Interviewer: The target is cytochrome c556 from Aurantimonadaceae: MRISSFRISTSILAAASMLFAASAVAQNTAPIKERQELMESNGDSAKAASAMIKGEQPFDAAKAKQIFNDIHGVAMKFGDYFPEDSKTGNETEAAPAIWEQPEEFEAALTKFQEESATAMEASVEDLESFRQQFGMVAENCKGCHEDFRIDDD

The starting minibinder is: MSEAMKMWEELLDSIENATAEEFSKFENETLPVESLLYFLDLAAEEEDPETRKVINKFFDKFFDLLFKYAQ

Structure prediction before any mutation:
């Protein structure tokens, strides 16, 4: 009678444990948290913009300028937080295309930086002008998300 | 419950507990970027305070998820 399967050697379990420990090494989550915080700032800016557009807050030209200043500030910082060791972890939604197609990613970032700068420098003096500028910035944000966000199947 | 409030509550229910995949589908099928300003304009026309509370919850959640899942 073969009962050898009950005696699976302790050496196999020890080797498996060492292999698991070795595979946990190459992850840097700090840049992932920074880009998540930058996107949270954009979320707050979008909420503030939408509050004026949907009539929850009166239009305020100084606030409109601050909103685009904040969005532009994110645009200028965001590209710094994609080192090679930040591809996975912390539930990141960043697509591999960012690192596989770096020239296309840099072009998308440059476009976002330029469009947010244009919105920041525009003298939006009424709600309709603000609405149009926000619409243009929002289109760029969604375009980049579609190209460089993981589509979880 | 008004027709408008029912519509906005259904929109909010669609995203309130959405996964990234469910939210991406909502963006593509219900609120693509071309429609965003249209929905904001529709929201601006609403006069009922209780319906406006639902609208505000919807857009707050929508933008939270939009940028949470854009990392």
């Amino acid at each position: 009678m073969r009962i050898s399967s009950f005696r699976i050697s302790t050496s196999i379990l020890a080797a498996a444990s060492m292999l698991f420990a070795a595979s946990a090494v190459a992850q840097n989550t700090a840049p992932i948290k920074e880009r998540q915080e930058l996107m949270e700032s954009n979320g707050d800016s979008a909420k503030a913009a939408s509050a004026m557009i949907k009539g929850e807050q009166p239009f305020d030209a100084a606030k409109a300028k601050q909103i685009f200043n904040d969005i532009h500030g994110v645009a200028m910082k965001f590209g710094d937080y994609f080192p090679e060791d930040s591809k996975t972890g912390n539930e990141t939604e960043a697509a591999p295309a960012i690192w596989e197609q770096p020239e296309e990613f840099e072009a998308a970032l440059t476009k976002f930086q330029e469009e947010s700068a244009t919105a920041m420098e525009a003298s939006v003096e009424d709600l309709e002008s603000f609405r149009q500028q926000f619409g243009m910035v929002a289109e760029n944000c969604k375009g980049c998300h579609e190209d460089f966000r993981i589509d979880d199947d | 419950m008004s027709e408008a409030m029912k519509m906005w509550e259904e929109l909010l229910d669609s995203i309130e507990n959405a996964t990234a995949e469910e939210f991406s589908k909502f963006e593509n099928e219900t609120l693509p970027v071309e429609s965003l300003l249209y929905f904001l304009d529709l929201a601006a026309e609403e006069e009922d305070p209780e319906t406006r509370k639902v609208i505000n919850k919807f857009f707050d959640k929508f933008f939270d998820l939009l940028f949470k899942y854009a990392q």

Every structure and every effect on binding here is computed, not measured.

The first design puts lysine in place of the binder's Arg52 and leucine in place of its Phe67. What happens?

Designer: Arg52 bonds to the target's Lys54 backbone and Glu56, while Phe67 rests on target Met39, Asn42, Gly43 and His145. The modelled interaction gets much weaker. No reliable bound structure emerges, so either change could be responsible.

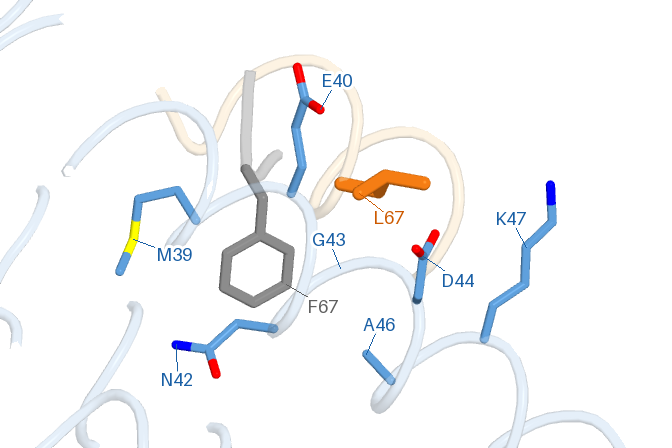
Leucine in place of Phe67 near target Met39, Asn42 and Gly43, with the old side chain gray, the new one orange and target residues blue. Only one of the repeated predictions is pictured each time, with dashes for its possible hydrogen bonds; the text counts only contacts that most of the models share.

Interviewer: And glutamine in place of Asp41, with leucine in place of Phe67?

Designer: Asp41 forms a salt bridge with target Arg131. This is a far poorer predicted binder, with no dependable placement. The shared leucine suggests that the ring at 67 matters, though neither design isolates it.

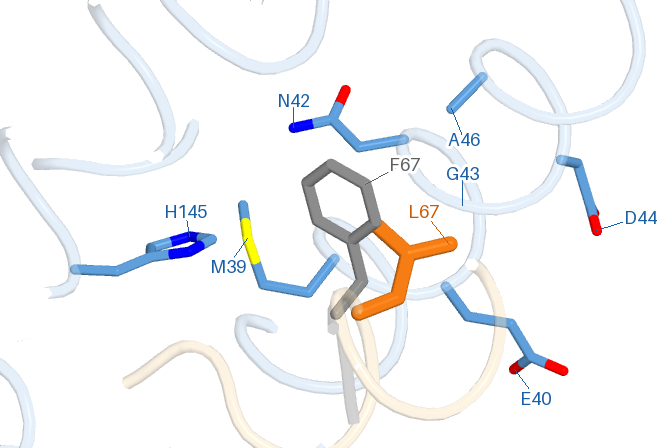
Leucine in place of Phe67, overlaid on the earlier pose near target Met39, Gly43 and His145.

Interviewer: What about lysine in place of Glu21 and threonine in place of Val33?

Designer: Glu21 grazes target Asp152 and Asp153; Val33 sits against target Ala138, Glu139 and Lys142. Predicted binding is about the same. Threonine keeps the last two contacts, probably because it shares valine's branched shape.

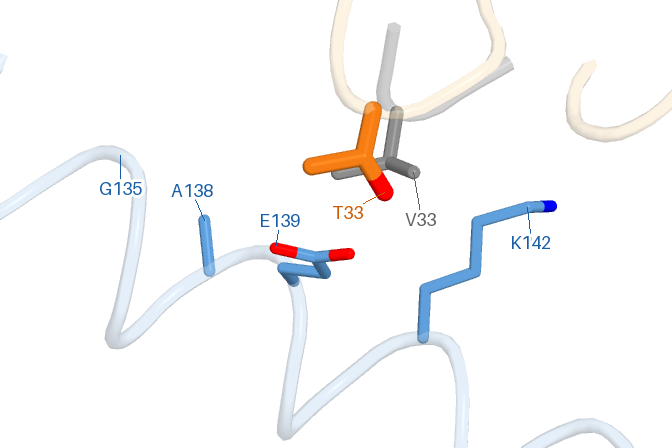
Threonine in place of Val33, beside target Ala138, Glu139 and Lys142.

Interviewer: Aspartate in place of Glu21 and asparagine in place of Asp64?

Designer: Asp64 pairs with target Lys47. The modelled interaction weakens. That salt bridge becomes a hydrogen bond, and Asp21 lies near the like charge of target Asp151; both may cost something.

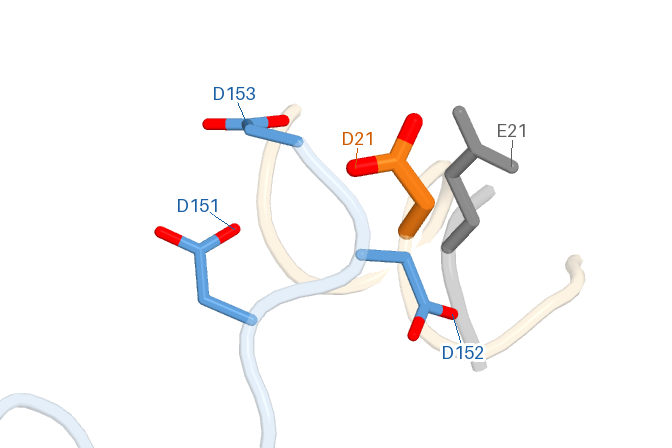
Aspartate in place of Glu21, near target Asp151, Asp152 and Asp153.

Interviewer: How about tryptophan in place of Leu37 and leucine in place of Ala70?

Designer: Leu37 lies against target Arg131 and Gly135, and Ala70 against target His145. The result is a much poorer predicted binder. Its position is uncertain, but either larger side chain might crowd the interface.

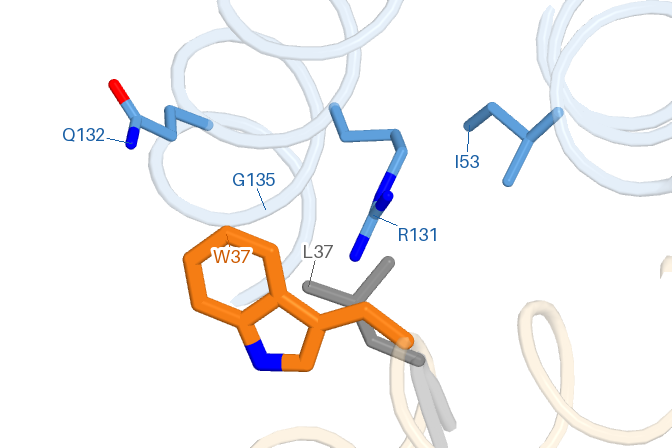
Tryptophan in place of Leu37, near target Arg131 and Gly135.

Interviewer: Phenylalanine in place of Ser24 and lysine in place of Asp41?

Designer: Ser24 only brushes target Arg149, while Asp41 holds target Arg131. The modelled interaction gets weaker. Phe24 leans on Arg149, but Lys41 finds no steady partner and Leu37 loses Arg131. Reversing the charge beside an arginine plausibly hurts.

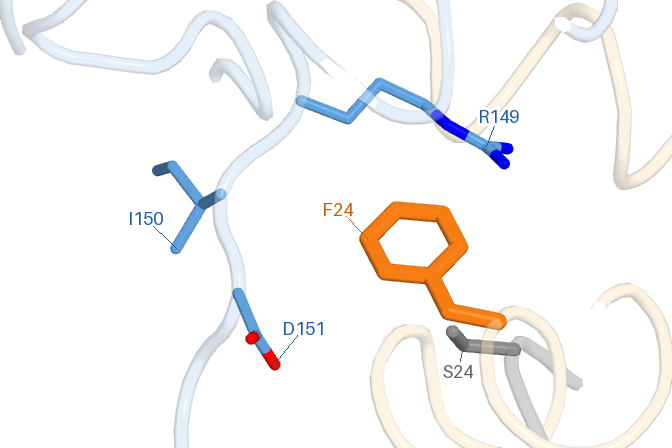
Phenylalanine in place of Ser24, beside target Arg149.

Interviewer: Methionine in place of Ala20 and aspartate in place of Val33?

Designer: Ala20 skims target Glu93 and Asp152, and Val33 has its three contacts. Predicted binding falls sharply, leaving no trustworthy structure. An acid may fit badly near target Glu139, though methionine could contribute.

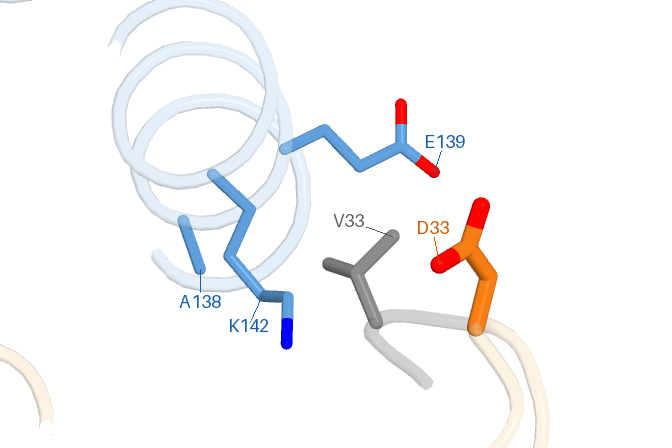
Aspartate in place of Val33, overlaid on the earlier pose near target Ala138, Glu139 and Lys142.

Interviewer: And asparagine in place of Val33, with lysine in place of Arg52?

Designer: These replace the contacts around target Ala138 and Glu56, respectively. It is a far poorer predicted binder, again without a settled pose. Both positions may be sensitive to side-chain shape.

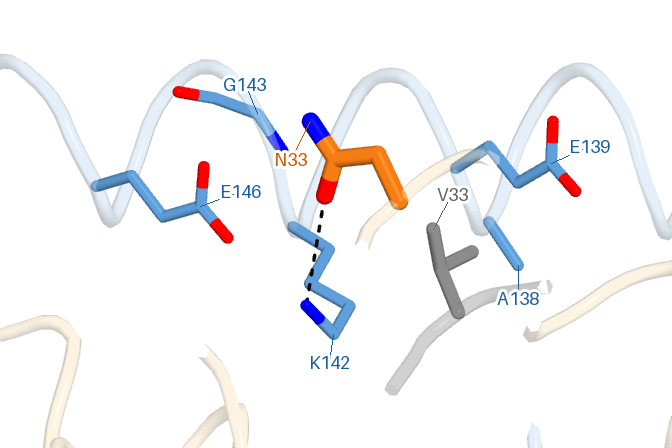
Asparagine in place of Val33, near target Ala138, Glu139 and Lys142.

Interviewer: What does methionine in place of both Ser24 and Arg52 do?

Designer: Ser24 contributes little, whereas Arg52 grips target Lys54 and Glu56. The modelled interaction is weaker. Met24 rests on target Arg149, but Met52 hardly reaches Lys54, so arginine's lost polar bonds are a likely cause.

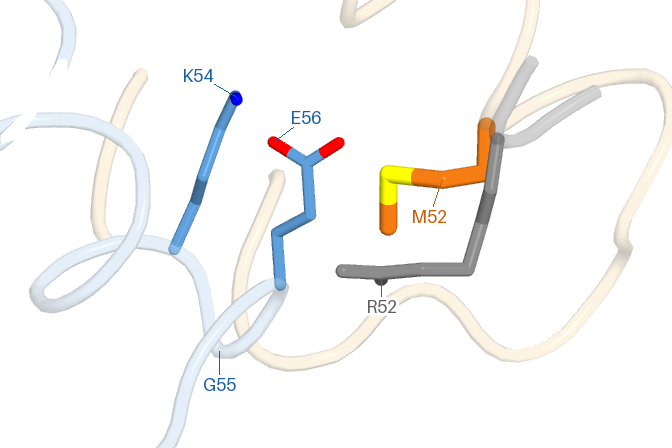
Methionine in place of Arg52, near target Lys54 and Glu56.

Interviewer: Aspartate in place of Asn56 and tyrosine in place of Leu66?

Designer: Asn56 hydrogen-bonds to target Lys54 and Glu56; Leu66 grazes target His145 and Arg149. Predicted binding is essentially unchanged. Tyr66 bonds to His145 and the target's Lys142 backbone. Asp56 pairs with Lys54 but faces Glu56's like charge, and Arg52 loses its salt bridge. Gains and losses may cancel.

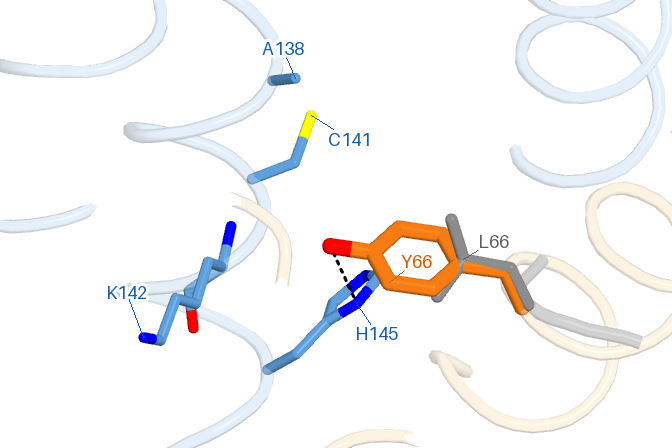
Tyrosine in place of Leu66, near target Lys142 and His145.

Interviewer: Phenylalanine in place of Tyr69 and methionine in place of Gln71?

Designer: Tyr69 brushes target Glu93 and Arg149, and the terminal Gln71 touches target Arg35, Gln36 and Glu93. This is a better predicted binder and becomes the current lead. Phe69 stays peripheral, while Met71 settles among target Met39, Phe78, Phe82, Ala94 and Phe148, its backbone bonding to target Thr92 and Glu93. Filling that hydrophobic pocket probably helps, though the changes come together.

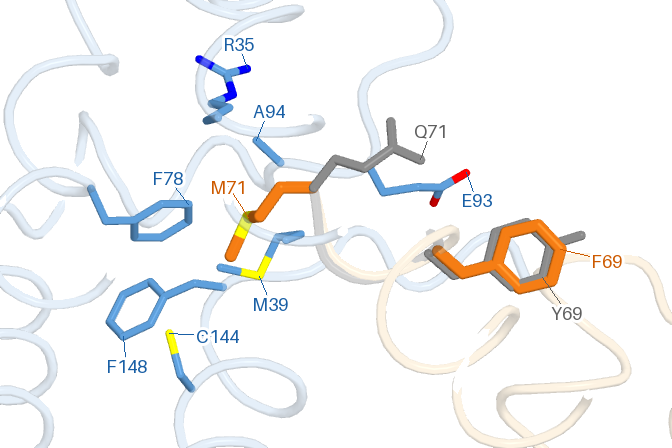
Methionine in place of Gln71 and phenylalanine in place of Tyr69, with target Met39, Phe78, Glu93 and Phe148.

Interviewer: From there, arginine in place of Ser24 and serine in place of Glu34?

Designer: Ser24 barely reaches target Arg149, and Glu34 has no steady partner. The modelled interaction gets stronger, so both join the current lead. Arg24 forms salt bridges with target Glu93 and Asp152, while Ser34 only skims the surface. A long, positive side chain seems to suit those acids.

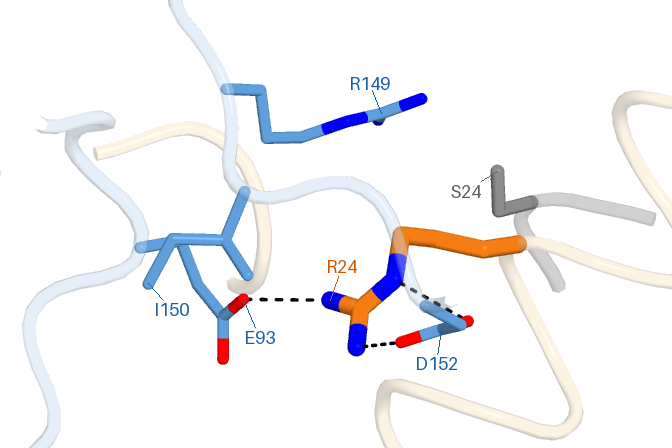
Arginine in place of Ser24, among target Glu93, Arg149 and Asp152.

Interviewer: Tyrosine in place of both Arg24 and Asp41?

Designer: Both currently form salt bridges, Asp41 with target Arg131. The design is a much poorer predicted binder. Tyr24 hydrogen-bonds to target Glu93 and Tyr41 has no lasting contact, so lost charge pairing is the likely explanation.

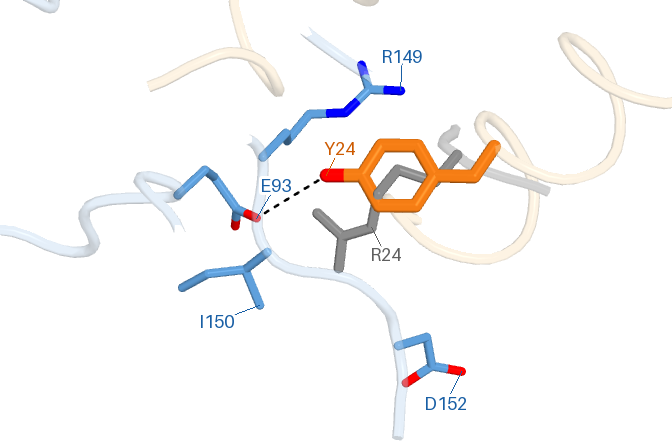
Tyrosine in place of Arg24, near target Glu93, Arg149 and Asp152.

Interviewer: Alanine in place of Ile55 and isoleucine in place of Leu66?

Designer: The originals lightly touch target Lys54 and His145, respectively. The modelled interaction weakens. Ala55 loses touch, Ile66 stays marginal, and Phe67 slips off target Cys141. These small shifts don't clearly explain the result.

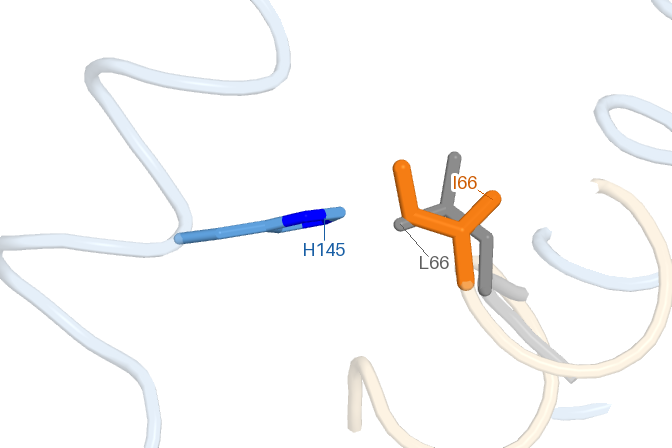
Isoleucine in place of Leu66, beside target His145.

Interviewer: What about arginine in place of Glu21 and isoleucine in place of Phe63?

Designer: Glu21 now rests on target Asp152, and Phe63 covers target Ala46, Lys47 and Ser50. Predicted binding holds about level. Arg21 keeps its contact, and Ile63 trades Ser50 for target Gly43, suggesting that another hydrophobic shape can serve there.

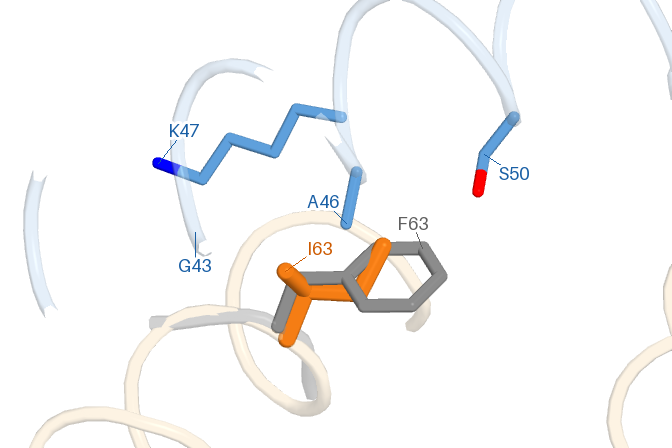
Isoleucine in place of Phe63, against target Gly43, Ala46 and Lys47.

Interviewer: Glutamine in place of Leu36 and valine in place of Asn56?

Designer: Leu36 grazes target Phe134 and Ala138, while Asn56 bonds to target Lys54 and Glu56. The modelled interaction becomes far weaker. Gln36 has no steady contact, and Val56 merely leans on Glu56. Valine cannot make polar side-chain bonds, and glutamine may disturb the binder's own packing.

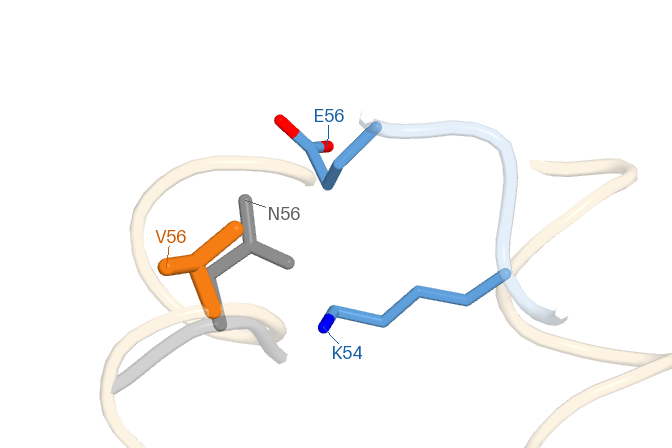
Valine in place of Asn56, near target Lys54 and Glu56.

Interviewer: Asparagine in place of Leu37 and phenylalanine in place of Leu40?

Designer: Leu37 covers target Arg131 and Gly135; Leu40 meets target Ser50, Ile53 and Lys54. This makes a far poorer predicted binder. Phe40 additionally reaches target Phe134, but Asn37 trades its packing for a backbone hydrogen bond to Arg131. Lost hydrophobic cover or crowding could be responsible.

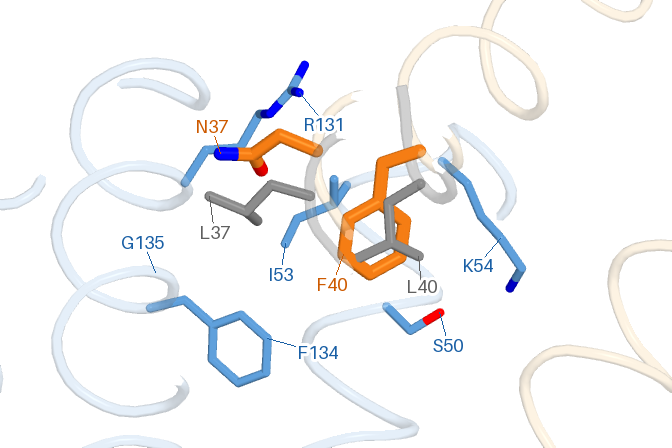
Phenylalanine in place of Leu40 and asparagine in place of Leu37, near target Ile53, Arg131 and Phe134.

Interviewer: Aspartate in place of Glu21 and leucine in place of Phe67?

Designer: Glu21 touches target Asp152, and Phe67 spans target Met39, Asn42, Gly43 and Cys141. The modelled interaction gets much weaker. Leu67 retains only Gly43, Asp21 approaches the like charge of target Asp153, and Arg24 swaps both salt bridges for one with target Asp151. Leucine seems too small to replace the ring.

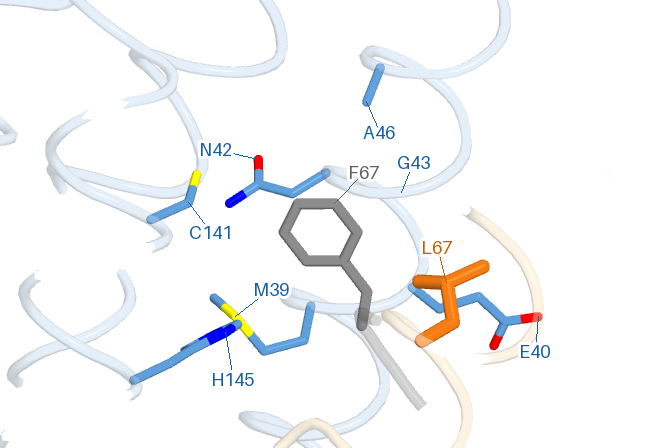
Leucine in place of Phe67, near target Met39, Asn42, Gly43 and Cys141.

Interviewer: Lysine in place of Asn28 and tyrosine in place of Leu66?

Designer: Asn28 has no steady partner, and Leu66 just brushes target His145. It is a better predicted binder and becomes the current lead. Lys28 pairs with target Asp153, Tyr66 rests on and hydrogen-bonds to His145, and Arg24 gains a bond to the target's Ile150 backbone. Either change may help; tyrosine earlier brought no net gain alongside Asp56.

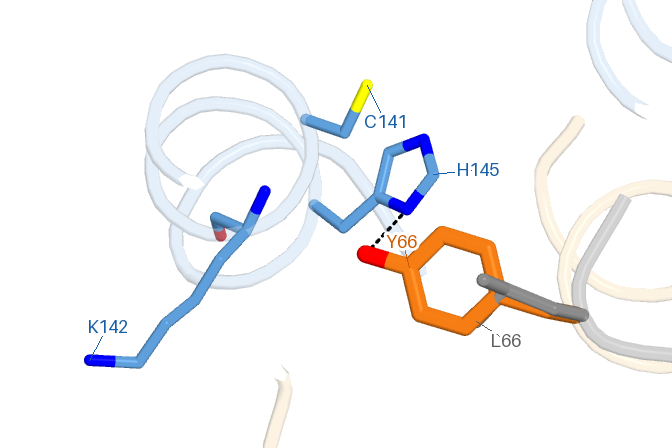
Tyrosine in place of Leu66, beside target Cys141, Lys142 and His145.

Interviewer: Which design is best overall?

Designer: That one, a far better predicted binder than the start, with a confidently modelled interface. It carries Arg24, Lys28, Ser34, Tyr66, Phe69 and Met71: MSEAMKMWEELLDSIENATAEEFRKFEKETLPVSSLLYFLDLAAEEEDPETRKVINKFFDKFFDLYFKFAM

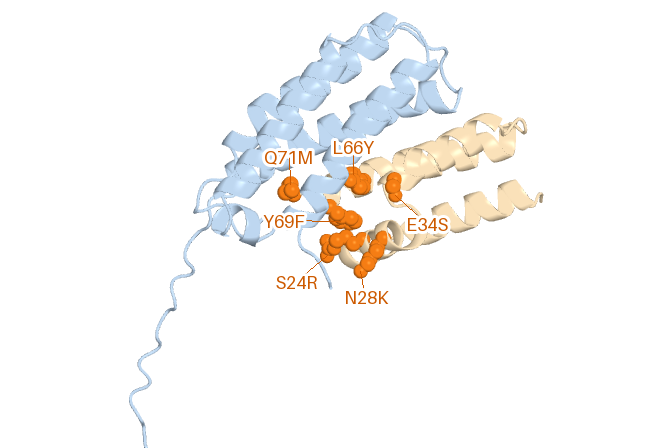
The final complex, with the target pale blue, the binder pale orange and side chains that differ from the start as orange spheres.

Interviewer: So what does this target want from a binder?

Designer: With changes always paired, individual roles are inferences. The predictions favor hydrophobic packing: methionine at binder position 71 in the pocket by target Phe78 and Phe148, phenylalanine at 67 over target Gly43, leucines at 37 and 40, and valine or similarly shaped threonine at 33. Position 63 appears to accept phenylalanine or isoleucine.

Around these, they favor matched polar partners: binder Arg24 and Lys28 toward the target's acidic tail, Asp41 against target Arg131, Asp64 against target Lys47, Arg52 and Asn56 at target Lys54 and Glu56, and Tyr66 on target His145.

They argue against shrinking the ring at 67, putting aspartate at 21 or aspartate or asparagine at 33, and replacing Leu37, Asp41 or Arg52, even with a substitute as similar as lysine for arginine.